User: The target is YgiN, a bacterial quinol monooxygenase. Where does this nanobody sit on it?

Target: MIHVLAIITTKPGQRDTVLDAFRANVPAVHAEEGCIEYGAAIDTDGVGPIQAPLGPDTFVVVEKWASLDALKAHAAAPHMAAYGARTKEHIVSRVIHVLSPT

Starting nanobody: QVQLVESGGGVVQAGGSLRLSCAASGSTISNYVGAWYRQAPGNVRRLVAAISPSGRHANYEDSVRGRFTISRDNAENTVSLQMNSLKPEDTAIYYCNVVKTDSRRGRVTKSWGQGTQVTVSS

In silico complex, binder last:
């Protein structure tokens, strides 16, 4: 079991454009062998002071993969290359955390 | 509640074309990912194509890329699949699917059609 948090920051006002492309790719990612979870998340409204906001131009991809080999195959998949090429001009930064459960 | 009705299935000779249509009612689907899946006899349901809510981005299974085109008409509340150069291995039940995630409220809404049969004879 591998957990991934991919923190993606877009150019100002471009988050919805990137999420549109992201959403079209989700069914293909869910079909990959070893994909357990794969989806995007943004700040929840109304949480209050405990929340450290990500901000209006950031989203997080929350992922679970059955193995490191499954994650590596995902990174090499043609649909991921196509998604990356479509979104590259809108992305300011990507911070990827690859994690093991304890 | 979104209700989906597929149409356009049937029997066609190899090399022929069909256009599947998925009409949504009950709610507007302009904020949903649209998709077509298929299930051949004795197999699991598999993704064929998906289209972004805006219609600007589409993704295809390798075996259909270049032959099938997914599209949407948000004004008519429909998702369609143009299938060209059909092969016997395309024979399956085709299902329309729409999915919406309201991430700010933590909701996921999914709807499936009942399916439409496509049979490609050689």
């Amino acid at each position: 079991m591998i957990h991934v948090l991919a923190i993606i920051t877009t150019k100002p006002g471009q988050r919805d454009t990137v999420l549109d492309a992201f959403r079209a790719n989700v069914p293909a990612v869910h079909a990959e062998e070893g994909c357990i979870e794969y989806g995007a998340a943004i700040d929840t409204d109304g949480v209050g002071p405990i929340q450290a906001p990500l901000g209006p131009d950031t989203f997080v991809v929350v992922e679970k993969w059955a193995s490191l080999d499954a994650l590596k195959a995902h990174a090499a998949a043609p649909h991921m290359a196509a998604y990356g090429a479509r979104t590259k001009e809108h992305i300011v930064s990507r911070v990827i955390h690859v994690l093991s459960p304890t | 509640q979104v209700q989906l009705v597929e149409s356009g299935g049937g029997v066609v000779q190899a090399g022929g074309s069909l256009r599947l249509s998925c009409a949504a009612s009950g709610s507007t689907i302009s904020n949903y990912v649209g998709a077509w899946y298929r299930q051949a006899p004795g197999n699991v349901r598999r993704l064929v194509a998906a289209i972004s809510p805006s219609g600007r981005h589409a993704n295809y299974e390798d075996s259909v890329r270049g032959r099938f085109t997914i599209s949407r008409d948000n004004a008519e509340n429909t998702v369609s699949l143009q299938m060209n150069s059909l092969k016997p291995e395309d024979t399956a039940i085709y299902y329309c699917n729409v999915v919406k995630t309201d991430s700010r409220r933590g909701r996921v809404t999914k709807s499936w059609g009942q399916g439409t049969q496509v049979t490609v004879s050689s």

Expert: It sits on a helical patch running from target Asp20 to Ala28, with Arg86 alongside. In the binder's CDR2 loop, Ser52, Ser54 and His57 hydrogen-bond to target Asp20, and Asn59 to target Asn25. Binder Val33 and Pro53 rest against target Arg23, while Leu47 and Ala50 cover target Pro27. Numbering is sequential along each chain, not an antibody scheme. All structures and binding effects here are predictions, not measurements.

User: What happens with serine 52 to tryptophan, proline 53 to alanine, arginine 56 to serine and asparagine 59 to serine, all in CDR2?

Expert: The modelled interaction gets much weaker, so the starting design remains the baseline, the design to beat. No reliable binding pose emerges. Tryptophan may be too bulky where Ser52 bonds to target Asp20, but this step cannot separate the replacements.

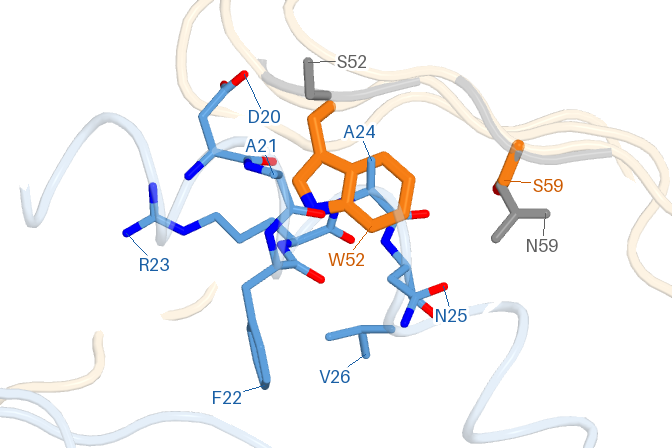
Serine 52 to tryptophan and asparagine 59 to serine are overlaid on the earlier pose, with old side chains gray, new ones orange and target residues, including Asp20 and Asn25, blue. These views use one predicted model apiece and draw its polar contacts as dashes; only those that persist from model to model count as bonds in the text.

User: How about serine 52 to asparagine, serine 54 to threonine, histidine 57 to phenylalanine and, in CDR3, arginine 104 to glutamate?

Expert: This variant is less likely to bind, by the model, and is set aside. It alters the side chains that hydrogen-bond to target Asp20 all at once, which may explain the loss, though its placement is too uncertain to show new contacts.

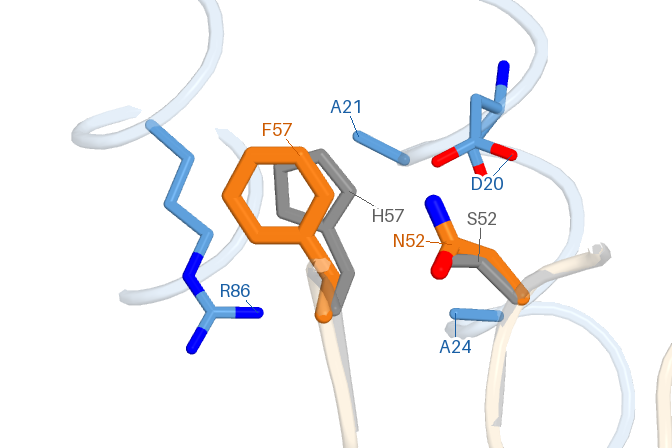
Histidine 57 to phenylalanine and serine 52 to asparagine appear on the earlier pose beside target Asp20, Ala21 and Arg86.

User: And alanine 50 to asparagine, serine 54 to asparagine, alanine 58 to proline and asparagine 59 to leucine, within CDR2?

Expert: The combination is predicted to be very damaging, and the baseline stands. There is no dependable pose to inspect. Leucine cannot reproduce Asn59's side-chain hydrogen bonding, and a polar asparagine may suit target Pro27 less well than Ala50 does.

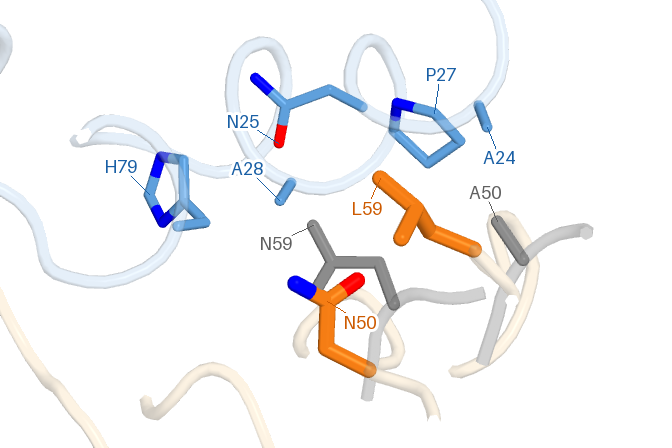
Asparagine 59 to leucine and alanine 50 to asparagine are shown near target Asn25 and Pro27.

User: What does histidine 57 to phenylalanine do alone?

Expert: The modelled interaction gets much stronger, and this becomes the baseline. Phe57 gives up histidine's hydrogen bond to target Asp20 but lies against that residue, still touching target Ala21 and Arg86. The backbone of binder Ala58 also gains a hydrogen bond to target Arg86. A nonpolar ring seems to fit this helix surface better, a benefit hidden when it came with other replacements in the second step.

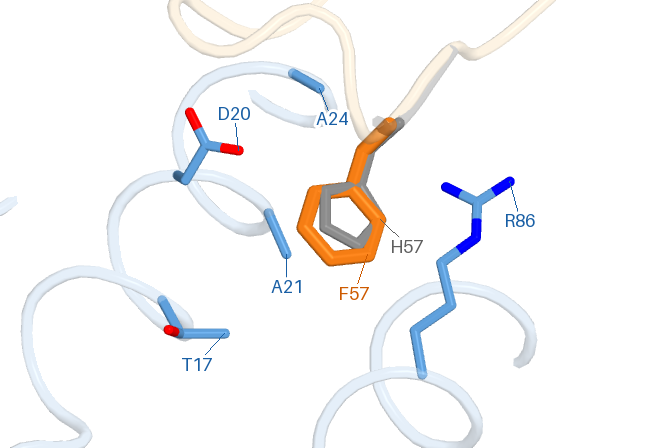
Histidine 57 to phenylalanine is shown with target Asp20, Ala21 and Arg86.

User: With Phe57 in place, what about serine 103 to isoleucine in CDR3?

Expert: It is predicted to be tolerated, with essentially no change, and is not carried forward. Ser103 only grazes target Ala40, Ala41 and Ile42, and isoleucine merely brushes target Arg23, Ala40 and Ile42. The larger side chain apparently finds little to grip in this pose.

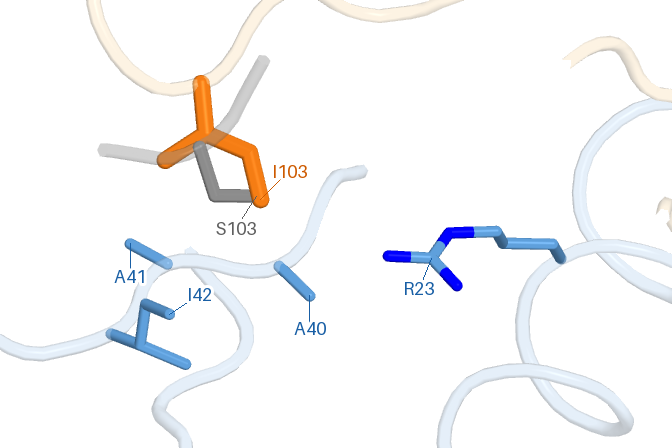
Serine 103 to isoleucine is drawn near target Arg23, Ala40 and Ile42.

User: What follows from valine 33 to tryptophan in CDR1, with serine 52 to arginine, asparagine 59 to glutamine and serine 103 to leucine?

Expert: This is expected to be a much weaker binder, so the baseline holds. In that baseline, Val33 touches target Arg23 and Pro27, Ser52 bonds to target Asp20, and Asn59 bonds to target Asn25, Arg86 and the Ala24 backbone. Enlarging them all may crowd the interface, but the variant cannot be placed reliably.

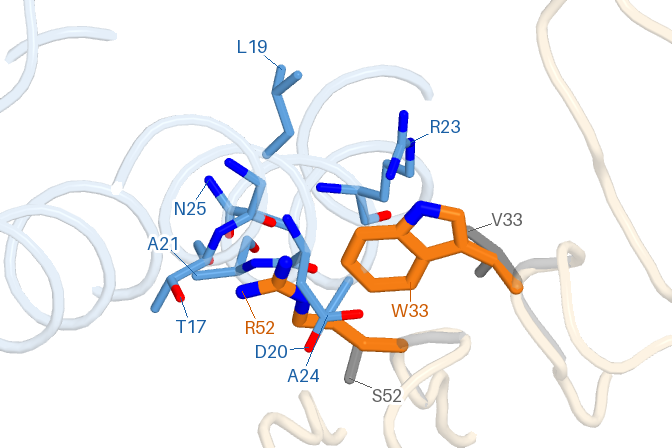
Valine 33 to tryptophan and serine 52 to arginine are overlaid on the earlier pose near target Asp20, Arg23 and Ala24.

User: And proline 53 to leucine?

Expert: The modelled interaction gets weaker, and proline stays. Leu53 keeps the contact with target Arg23 and adds a backbone hydrogen bond to target Asp20, while binder Phe57 reaches target Thr17. Elsewhere, binder Arg65 approaches the similarly charged target Arg86, and binder Arg104 leaves target Ile42 and Arg15. These mixed changes do not clearly explain the result.

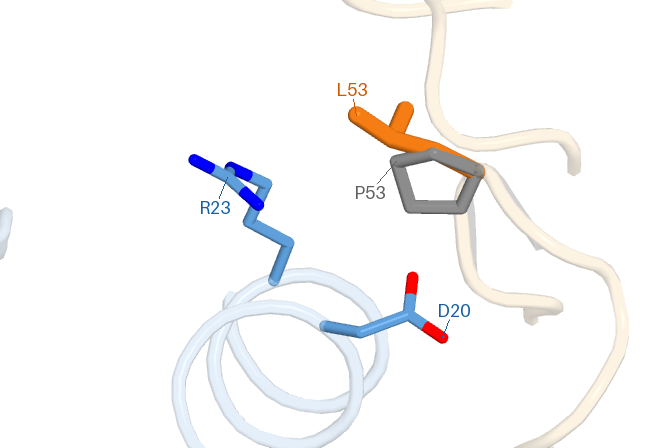
Proline 53 to leucine is shown beside target Asp20 and Arg23.

User: What about alanine 50 to methionine, serine 52 to lysine, proline 53 to asparagine and arginine 104 to tyrosine?

Expert: By the model, this variant is far less likely to bind, and it is dropped. The nanobody sits differently: Met50 and Lys52 meet target His30 instead of Pro27 and Asp20, and Asn53 has no lasting partner. Arg104's salt bridge to target Asp45 gives way to Tyr104 against target Ala73. The longer CDR2 side chains may not fit the original arrangement.

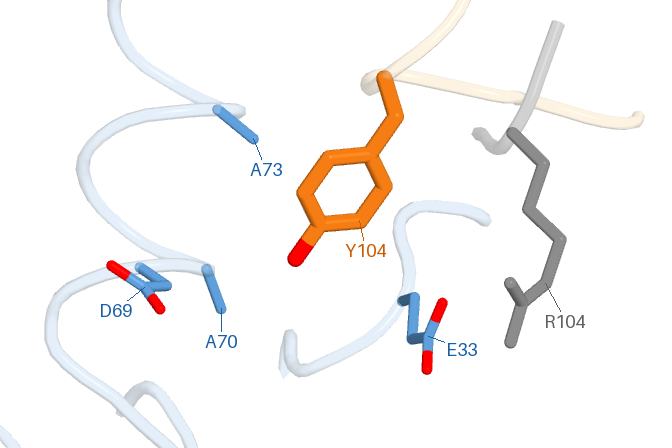
Arginine 104 to tyrosine is shown near target Ala70 and Ala73, with the old binder overlaid on the new pose.

User: Suppose the step is arginine 56 to glycine, phenylalanine 57 to histidine, serine 103 to alanine and arginine 107 to glutamate?

Expert: That set is predicted to be very damaging, and none of it is kept. His57 touches target Ala21 and Arg86 but loses the ring's contact with Asp20, and binder Ala58 loses its bond to target Arg86. The other positions have little or no contact before or after, so undoing Phe57 is the likeliest cause, though it is not isolated here.

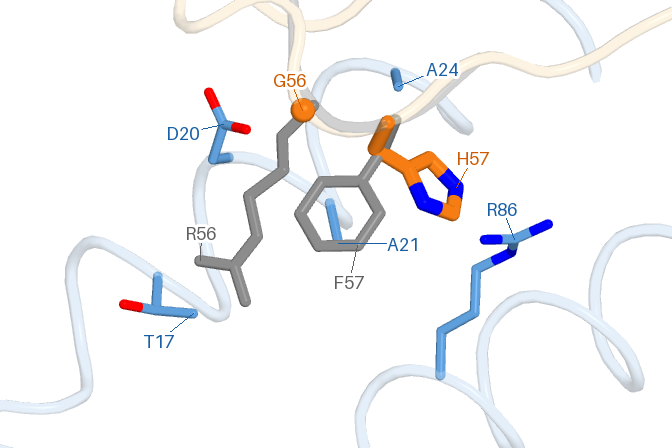
Phenylalanine 57 to histidine and arginine 56 to glycine appear with target Thr17, Asp20 and Arg86.

User: What does aspartate 102 to glycine do in CDR3?

Expert: It is predicted to be advantageous, and Gly102 joins Phe57 in the baseline. Neither aspartate nor glycine holds a contact with the target. The pose shifts, and binder Arg104 loses its salt bridge to target Asp45 and its contact with Ile42, but also escapes the positive charge of target Arg15. Glycine may let the loop settle differently; the contacts alone do not explain the gain.

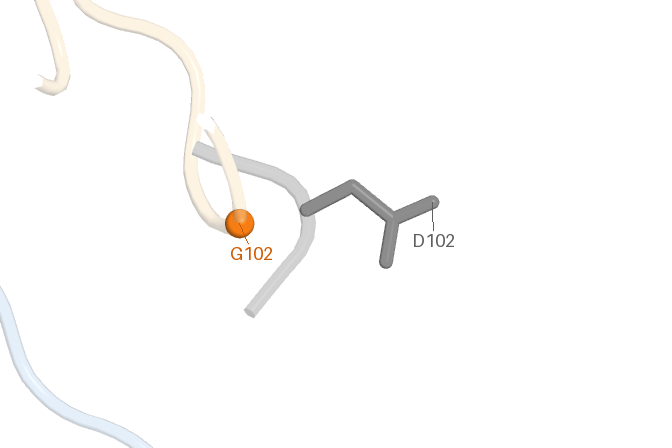
Aspartate 102 to glycine is shown with the old binder overlaid on the new pose and no target residue close enough to draw.

User: And serine 54 to glycine?

Expert: The modelled interaction gets much weaker, so serine is retained. Ser54 hydrogen-bonds to target Asp20 through both backbone and side chain, whereas glycine hardly reaches it. Binder Ser52 also loses contact with target Ala24, although Arg56 gains one with target Thr17. The hydroxyl probably helps fasten the loop around the carboxylate.

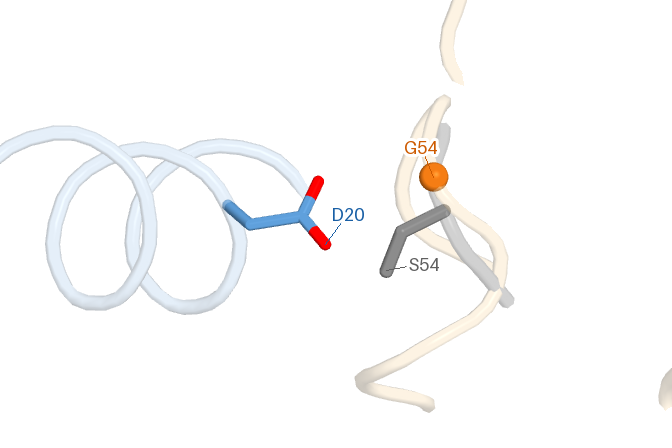
Serine 54 to glycine is drawn beside target Asp20.

User: How does serine 52 to tyrosine fare?

Expert: A much weaker binder is expected, leaving the baseline unchanged. Ser52 bonds to target Asp20 and nestles against Ala24, while the tyrosine variant has no trustworthy pose. The space against the helix is probably too tight for a ring.

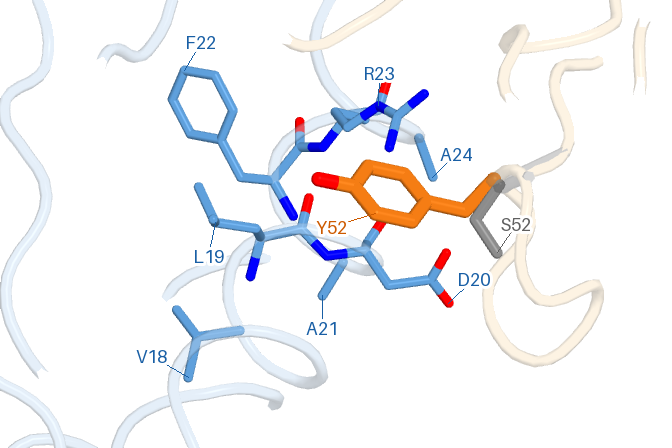
Serine 52 to tyrosine is overlaid on the earlier pose near target Asp20, Arg23 and Ala24.

User: What about asparagine 31 to aspartate and tyrosine 32 to phenylalanine in CDR1, plus serine 52 to aspartate and asparagine 59 to arginine?

Expert: The model makes this variant far less likely to bind, and it is not adopted. In the baseline, Asn31's backbone bonds to target Arg23, while Tyr32 and now Asn59 only skim the target. The new contacts are uncertain, but Asp52 would plausibly repel target Asp20.

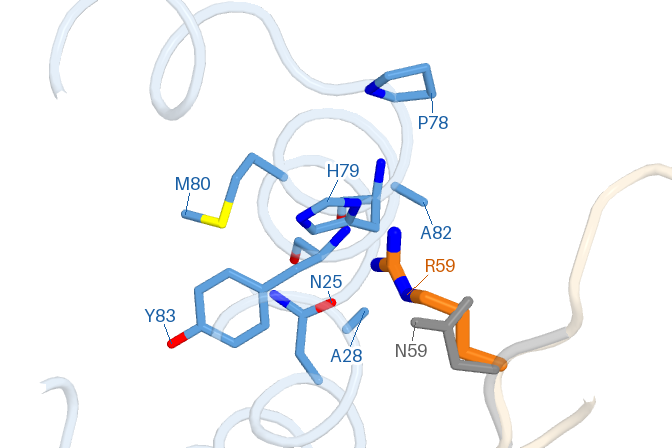
Asparagine 59 to arginine is overlaid on the earlier pose near target Asn25, His79 and Ala82.

User: And alanine 50 to methionine by itself?

Expert: The replacement is predicted to be very damaging, so alanine stays. Its methyl group rests on target Pro27, and with methionine no convincing pose is found. Since both are nonpolar, size is the likely problem.

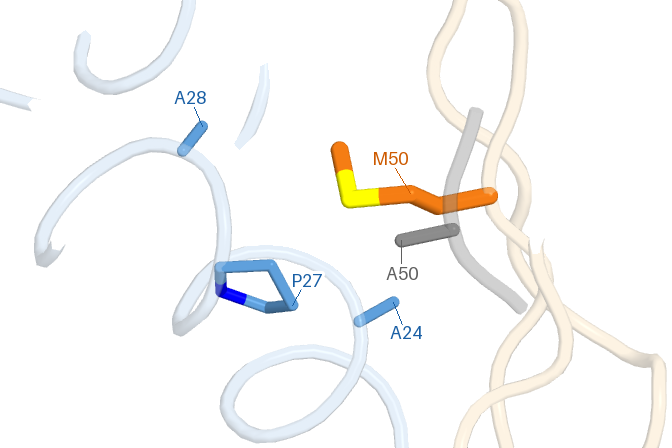
Alanine 50 to methionine is shown with target Ala24, Pro27 and Ala28.

User: What comes of tyrosine 32 to histidine, serine 52 to alanine, serine 54 to arginine and arginine 56 to asparagine?

Expert: The modelled interaction gets weaker, and the baseline holds. The serines' hydrogen bonds to target Asp20 disappear; instead Ala52 touches it, Arg54 forms a salt bridge and Asn56 hydrogen-bonds to it. His32 loses a faint contact with target Arg23, and binder Arg104 gains contacts with target Tyr38 and Gly39. These additions apparently do not make up for the short hydroxyl side chains.

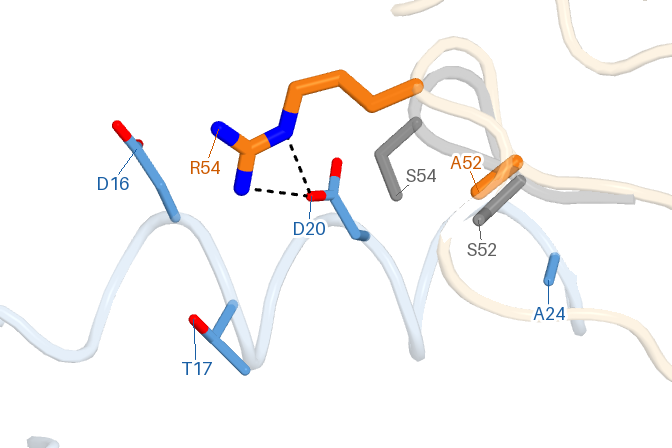
Serine 52 to alanine and serine 54 to arginine appear near target Thr17, Asp20 and Ala24.

User: How about isoleucine 51 to serine, proline 53 to tyrosine, asparagine 59 to serine and serine 103 to isoleucine?

Expert: This is expected to be a stronger binder and becomes the baseline. Where Ser103 had no stable contact, Ile103 lies against target Glu37, Gly39 and Val62 and pairs backbone to backbone with Tyr38. Tyr53 keeps the contact with target Arg23 and bonds to Asp20 through its backbone, which in proline lacks an amide hydrogen. Binder positions 51 and 59 still touch only lightly.

Elsewhere, binder Asp62, Thr101 and Arg105 gain contacts with target Pro78, Val26 and His30, respectively, while Ala50 leaves target Pro27 and Ser52 leaves target Ala24. Ile103 alone made no difference earlier, so its fit may depend on Gly102 or the accompanying replacements, and no single one can take the credit.

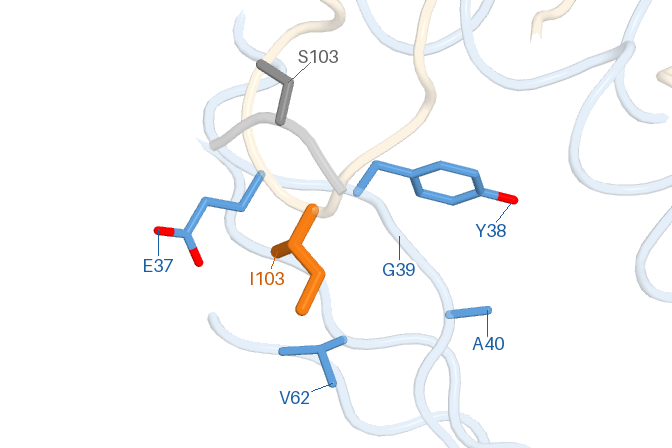
Serine 103 to isoleucine is shown with target Glu37, Tyr38, Gly39 and Val62, with the old binder overlaid on the new pose.

User: Which design comes out best, and what does this target want from a binder?

Expert: The best carries Ser51, Tyr53, Phe57, Ser59, Gly102 and Ile103. It is expected to be a much stronger binder than the start, and its interface is predicted with confidence.

Final nanobody: QVQLVESGGGVVQAGGSLRLSCAASGSTISNYVGAWYRQAPGNVRRLVAASSYSGRFASYEDSVRGRFTISRDNAENTVSLQMNSLKPEDTAIYYCNVVKTGIRRGRVTKSWGQGTQVTVSS

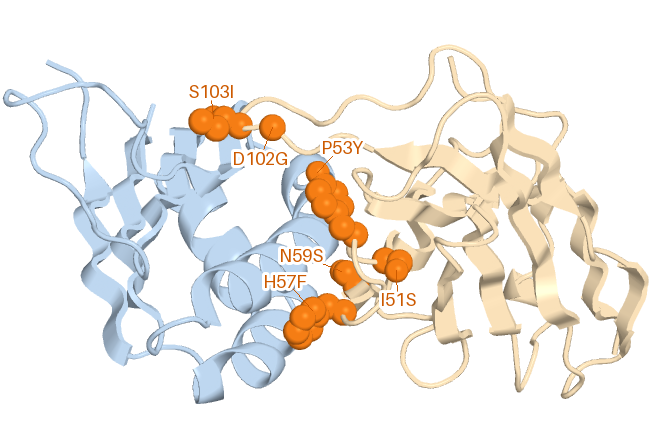
The whole final complex shows the target in pale blue and the binder in pale orange, with side chains that differ from the start as orange spheres.

The predictions favor small hydrogen-bonding serines at binder positions 52 and 54 around target Asp20, and a nonpolar ring at 57 against target Thr17, Asp20, Ala21 and Arg86. Binder Val33 and Tyr53 cover target Arg23, while the nonpolar Leu47 and Val99 cover target Pro27. In CDR3, they favor glycine at 102 and, in the final combination, isoleucine at 103 against the target's strands, with binder Arg105 and Gly106 bonding to target His30.

They disfavor bulky or charged side chains at binder position 52, methionine at 50, removing the hydroxyl at 54 and returning to histidine at 57. An added hydrogen bond or salt bridge does not by itself mean stronger predicted binding, so each replacement is best judged with the whole pose in view.